Biochemist: The target is a TusA family sulfurtransferase from Betaproteobacteria, with this sequence: MIEANLVVDASNKTCPLPVLYAKKALQTLSVNDTLLIICTDLKAEDDLKNFCKKKGHLYVSGELKDDKLFIILKKC

The starting design is a nanobody: EVKLVESGGGLVQPGGSLRLSCAASGSIFLPRAMGWYRQTPGKQRDLVADITVLGRTNYGDSVKGRFTISRDNTKNTVYLQMNSLKPEDTAVYYCYGSLTRRTTYWGQGTQVTVSS

Modelled complex:
Amino acid sequence: MIEANLVVDASNKTCPLPVLYAKKALQTLSVNDTLLIICTDLKAEDDLKNFCKKKGHLYVSGELKDDKLFIILKKC
Amino acid sequence: EVKLVESGGGLVQPGGSLRLSCAASGSIFLPRAMGWYRQTPGKQRDLVADITVLGRTNYGDSVKGRFTISRDNTKNTVYLQMNSLKPEDTAVYYCYGSLTRRTTYWGQGTQVTVSS
């Protein structure tokens, strides 16, 4: 498992909350820091990929485990 | 700001058990690690146990095999089951949460006393 600089729990949150949480978390991070965001809404993966593309951040990975998506983003 | 609220301390006889709880509130962020340090007067805080958001545990040598740490991320709460308590375990137990590599939050401490 990649160790993240910050962790956000977006379990049981649906659009637009996972992206809003990621945006807020990334604002507190330095360039090259990583964010682990935990989601249960499977659509959040595509939403976060689009968010990263639009804002210039990196979508590093997404892993489904126990009905939760563990998503790693990197601030760029 | 993250707030840590400990509970579960007290007085217990040697060989007894206690369960500590620590709840983190005030943020959408989960601490990367949560756990306990303990301190006796005049000494530095020593690691008792911690646990990461993904469930990896770490124990101090003196408590390994007697204490069990667990974590419920949905409640942002960490638990320490302390079994086979000894007088040497008497200390103030401080919950901590490591939010980032540079940001650590501490609880106010709860007294655990193991005495006949």

How does it sit on the target?

Structural biologist: It has no reliably predicted position. All the structures are computed, and each change is judged from its modelled interface rather than by measurement. Residues are numbered sequentially, not by an antibody scheme.

Biochemist: Each step builds on the best design so far. What does R32Q do in the binder's CDR1 loop?

Structural biologist: It ranks lower, so arginine stays. Neither version can be placed with confidence, leaving no contacts to explain why.

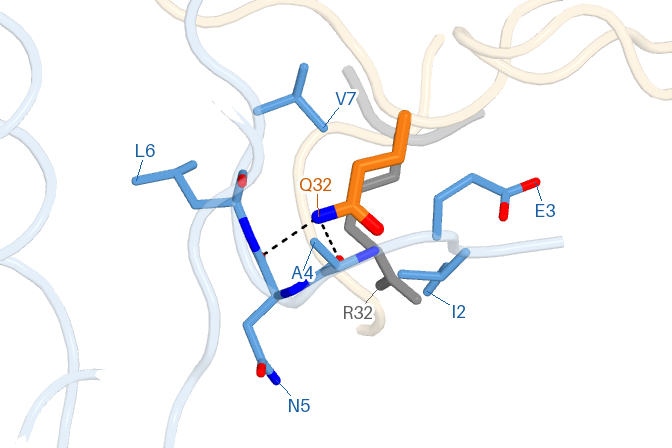
R32Q near target residues I2 to V7, with the old side chain gray, the new one orange and the target blue. The close-ups each come from a single predicted structure, whose polar contacts are dashed; only those that persist from model to model count as bonds in the text.

Biochemist: And L30I, in the same loop?

Structural biologist: Predicted affinity increases, and the change is kept. A defined pose appears, with binder I30 against target V7 and D9 and a hydrogen bond joining its backbone to V7's. Beta-branched residues favor extended backbones, which may help it pair with this target strand.

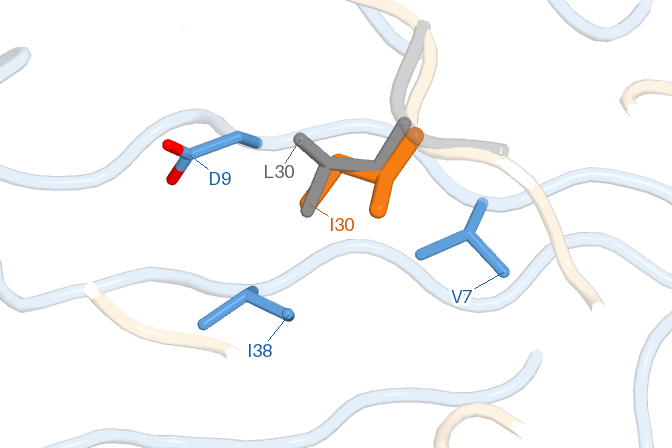
L30I with target V7, D9 and I38.

Biochemist: What about I28F+F29Y, just before it?

Structural biologist: The pair is expected to help and is carried forward. Binder I28 touched target Y21 and made a backbone hydrogen bond with D9. F28 gives up that bond but spans strand residue V8 and helix residues Y21 and K24. Binder Y29 keeps the old contacts with target L6, V8 and A25. The ring's broader reach at 28 may matter, though neither change is tested alone.

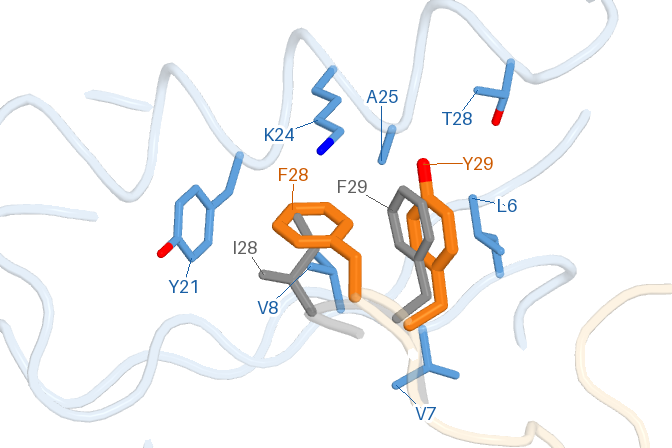
I28F+F29Y among target L6, V8, Y21, K24 and A25.

Biochemist: How does R56N fare in CDR2?

Structural biologist: It is predicted to be tolerated, without gain, so R56 stays. Either side chain only grazes target E3.

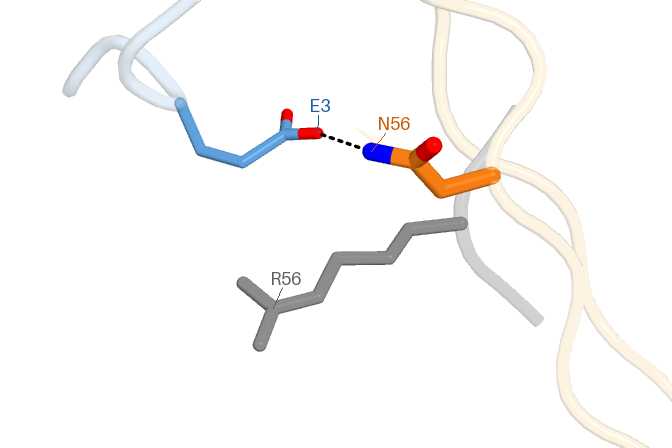
R56N beside target E3.

Biochemist: Back in CDR1, what does R32D do?

Structural biologist: It is predicted to stabilize the complex and is adopted. Arginine lay against target N5 and hydrogen-bonded to A4's backbone. Aspartate bonds to the backbones of both E3 and A4 while touching I2, E3 and V7, so a short polar group seems to suit this target loop. Elsewhere, binder R101 gains target I2, and binder L54 loses target M1.

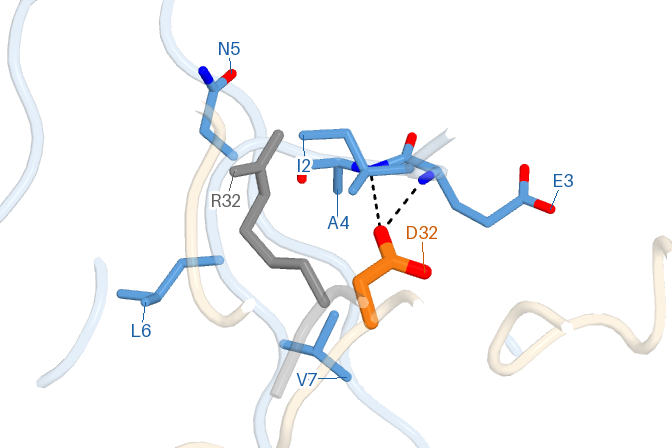
R32D along target residues I2 to V7.

Biochemist: And R56N on this background?

Structural biologist: Now predicted affinity decreases sharply, so arginine stays. Binder R56 has come to form a salt bridge with target E3, which neutral asparagine cannot make, although it still touches M1. Binder R101 also loses target I2. A change's cost evidently depends on the surrounding interface.

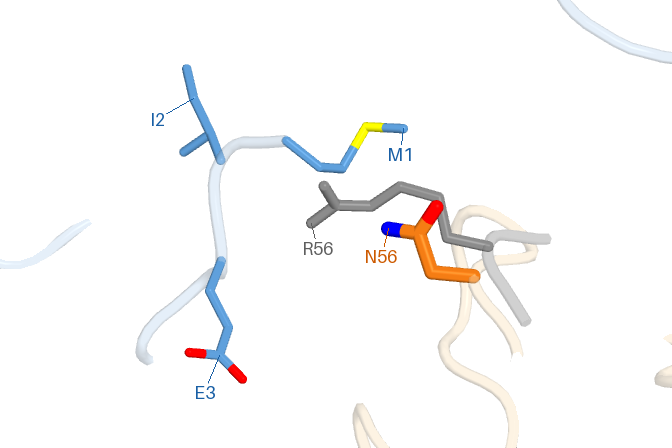
R56N with target M1, I2 and E3.

Biochemist: What happens with I30V+D32N?

Structural biologist: It ranks higher and becomes the best design so far. Binder V30 holds on to target V7 and adds D9. Binder N32 keeps target I2 and both backbone bonds, with less packing against E3 and V7, while binder V53 loses target L36. Removing a negative charge near E3 might help, but the two changes can't be separated.

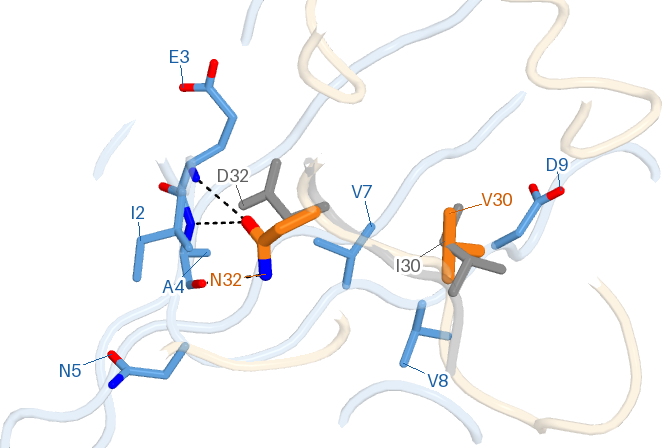
I30V+D32N with target I2, E3, A4, V7 and D9.

Biochemist: What about an aromatic there, N32F?

Structural biologist: That is predicted to be very damaging and is dropped. The ring rests against target E3, A4 and V7 but cannot supply asparagine's hydrogen bonds. Binder T52 also loses target M1 and E3, including its hydrogen bond to E3.

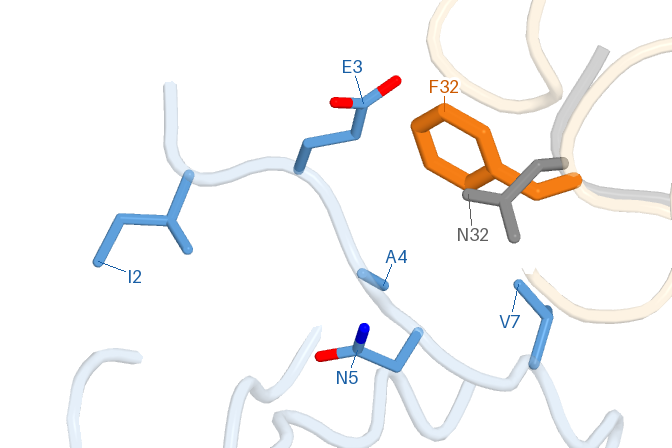
N32F near target E3, A4 and V7.

Biochemist: And N32L+T52V?

Structural biologist: It ranks far lower and is discarded. Binder L32 meets target N5, L6 and V7 instead of bonding to the loop. V52 lacks the threonine hydroxyl and has no lasting target contact. Binder V53 and L54 lose target E3, though L54 gains M1, and binder T74 loses its hydrogen bond to target K68. Removing either polar group could be responsible.

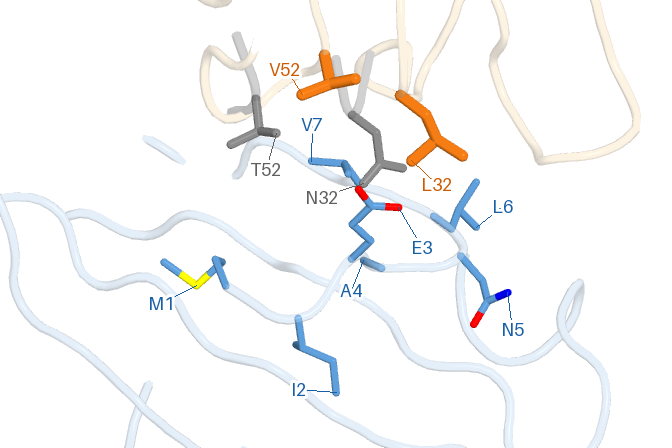
N32L+T52V along target residues M1 to V7.

Biochemist: How does F28Y+R56F do?

Structural biologist: It is predicted to destabilize the complex greatly, so neither change is kept. Binder F28 had met target V8, Y21 and K24, and R56 had paired with target E3, but now no reliable pose remains. Phenylalanine cannot form that salt bridge, though the added hydroxyl at 28 may also contribute.

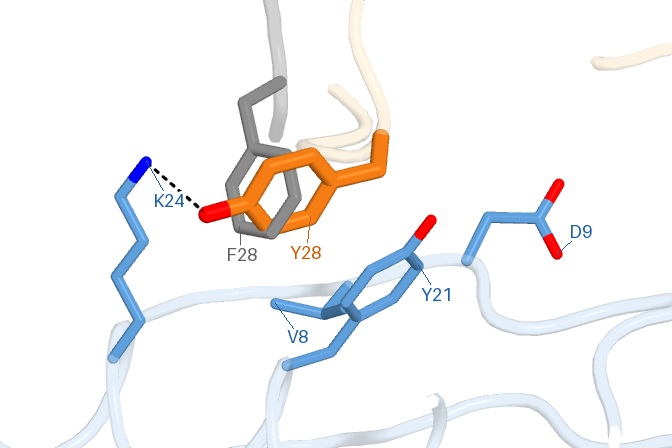
F28Y with target V8, D9, Y21 and K24.

Biochemist: What of F28L+V53I?

Structural biologist: This pair is expected to hurt badly and is left out. Binder L28 retains target V8 and Y21 but loses K24, and the bond from binder T74 to target K68 disappears. New contacts, binder I53 with target I38 and binder N32 with target V7, apparently don't compensate.

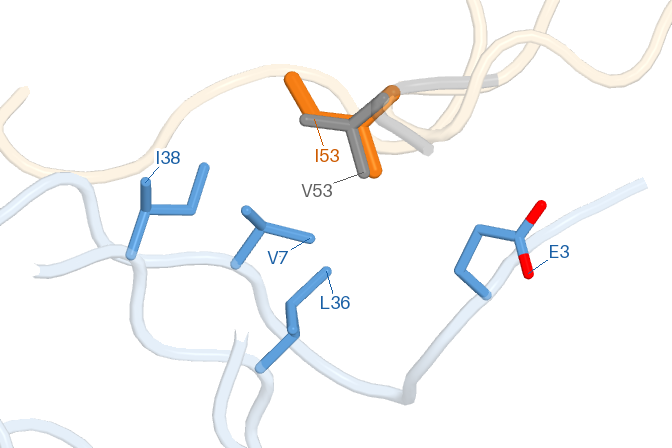
V53I among target E3, V7, L36 and I38.

Biochemist: And a smaller polar residue, N32S?

Structural biologist: Predicted affinity decreases steeply, so N32 stays. Serine only brushes target A4 and V7, probably being too short to reproduce the bonds to the E3 and A4 backbone. Binder V53 and T74 also lose target E3 and K68, respectively. Polarity alone seems insufficient.

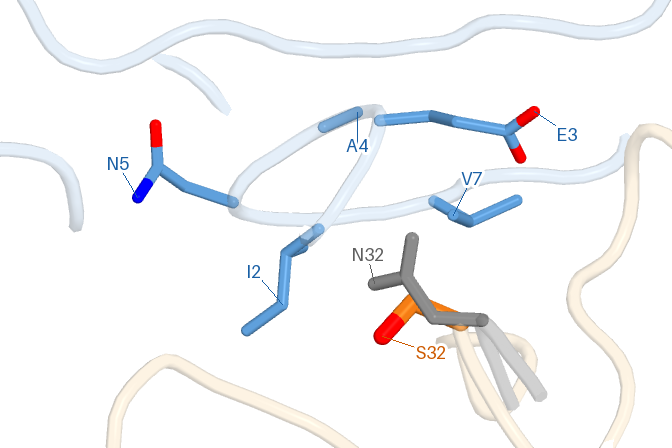
N32S near target I2, E3, A4 and V7.

Biochemist: In CDR2, what does L54R do?

Structural biologist: It ranks about level, and leucine is retained. Both residues touch target E3 and F70 and make a backbone hydrogen bond to K65. Arginine trades contact with target L36 for a salt bridge with E63, perhaps an even exchange.

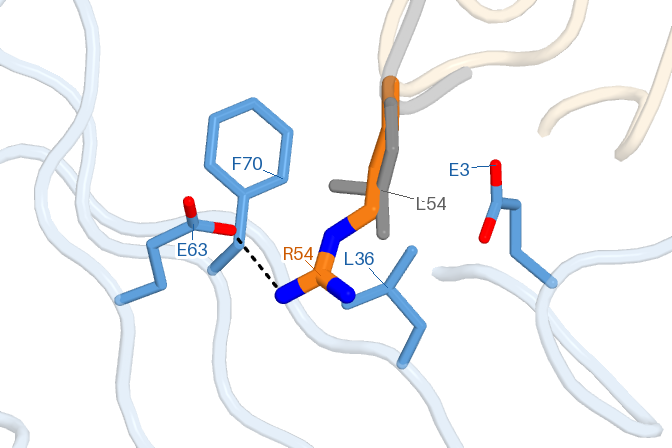
L54R with target E3, L36, E63 and F70.

Biochemist: And V53I+R56K?

Structural biologist: That is expected to hurt and isn't adopted. Binder I53 again adds target I38, while K56 keeps the salt bridge but lies against target E3 instead of M1. Arginine's shape may matter beyond its charge, or isoleucine may fit less well.

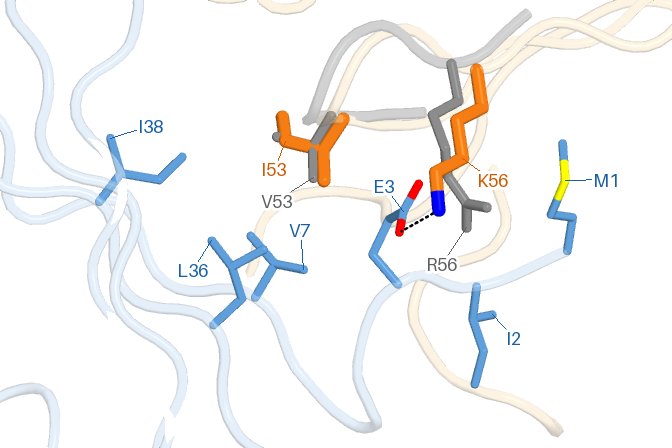
V53I+R56K with target M1, E3, V7 and I38.

Biochemist: What comes of L54E+N58G?

Structural biologist: A large decrease in predicted affinity rules it out, and the pose becomes uncertain. Binder L54 had rested against target E3, L36 and F70, whereas N58 hardly reached target M1. Glutamate might repel E3, or glycine might loosen the loop.

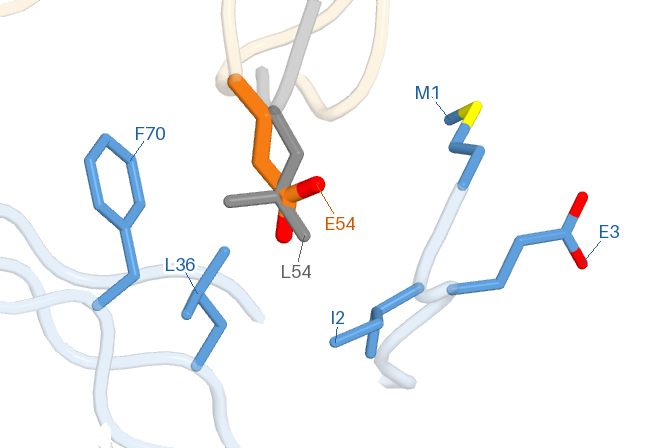
L54E near target E3, L36 and F70.

Biochemist: Over in CDR3, what about L99Y?

Structural biologist: It is predicted to be advantageous and is kept. The contacts don't explain why: both residues merely skim target N5, and binder Y29 loses target V8.

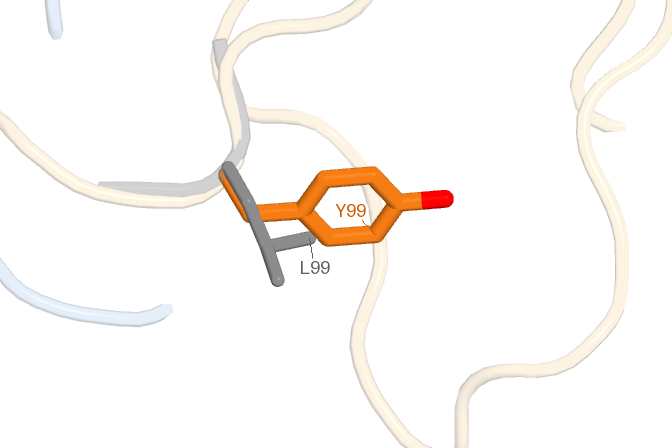
L99Y, with no target residue close enough to draw.

Biochemist: How does N32A+V53L compare?

Structural biologist: It ranks much lower and is set aside. Binder A32 loses the hydrogen bonds to the target loop, and L53 keeps target V7 but not E3. Binder L54 exchanges target E3 and L36 for M1, which binder T52 loses. This fits the earlier replacements of N32, although V53L may share the blame.

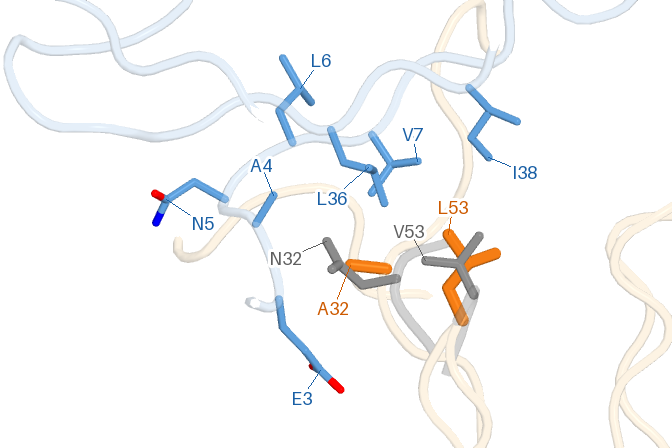
N32A+V53L with target E3, A4, V7 and L36.

Biochemist: And A33I, in CDR1?

Structural biologist: Predicted affinity is essentially unchanged, so alanine stays. It scarcely reaches target M1, whereas isoleucine contacts M1 and I2. Binder T52 and R56 both lose M1, however, which may cancel the gain.

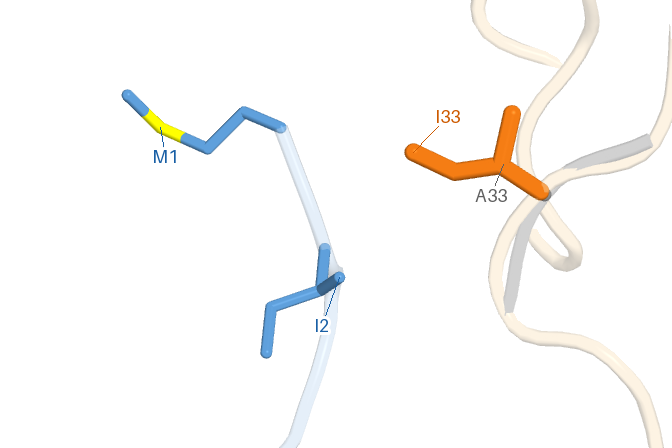
A33I beside target M1 and I2.

Biochemist: What does V30A+R101H do?

Structural biologist: It is predicted to be tolerated, but brings no advantage and isn't kept. Binder A30 retains target V7 and its backbone bond while losing V8 and D9. Binder Y29 regains target V8, and H101 touches target I2 as arginine did. The preserved backbone pairing may be enough here, even without beta branching.

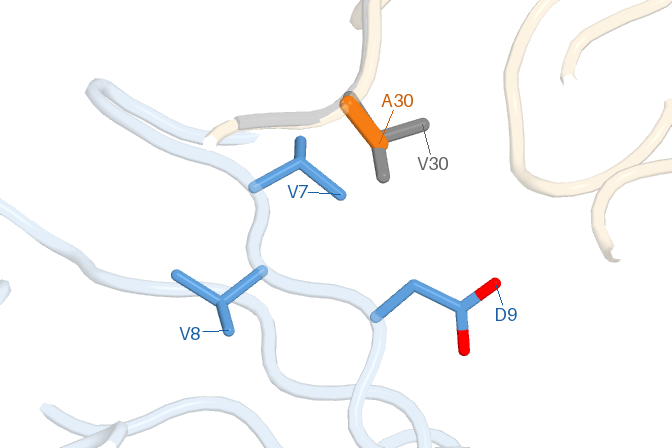
V30A with target V7, V8 and D9.

Biochemist: Which design comes out best overall?

Structural biologist: The one carrying I28F+F29Y+L30V+R32N+L99Y, which ranks far above the start and has a confidently predicted interface: EVKLVESGGGLVQPGGSLRLSCAASGSFYVPNAMGWYRQTPGKQRDLVADITVLGRTNYGDSVKGRFTISRDNTKNTVYLQMNSLKPEDTAVYYCYGSYTRRTTYWGQGTQVTVSS

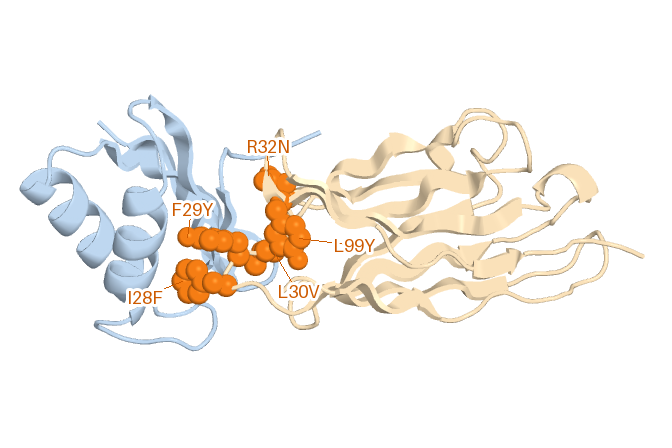
The final complex, with the target pale blue, the binder pale orange and side chains that differ from the start as orange spheres.

Biochemist: So what does this target want from a binder?

Structural biologist: The predictions favor a CDR1 that follows the target's N-terminal loop and strand. Aromatics at binder positions 28 and 29 bridge the strand and helix, and a compact aliphatic residue at 30 pairs its backbone with target V7. Binder position 32 does best with asparagine or aspartate, which hydrogen-bond to the backbone of target E3 and A4.

In CDR2, they favor surrounding target E3 with a hydroxyl at 52, valine at 53, leucine or arginine at 54, and a salt-bridging arginine at 56. In CDR3, arginine or histidine at 101 covers target I2, and tyrosine at 99 is preferred for unclear reasons.

They argue against hydrophobic or very small residues at 32 and against removing the charge at 56 once its salt bridge forms. Replacing F28 or T52, enlarging V53 and putting an acid at 54 also look risky, though those changes appear only in pairs. Extra hydrophobic contact is not expected to make up for losing the polar bonds around target E3.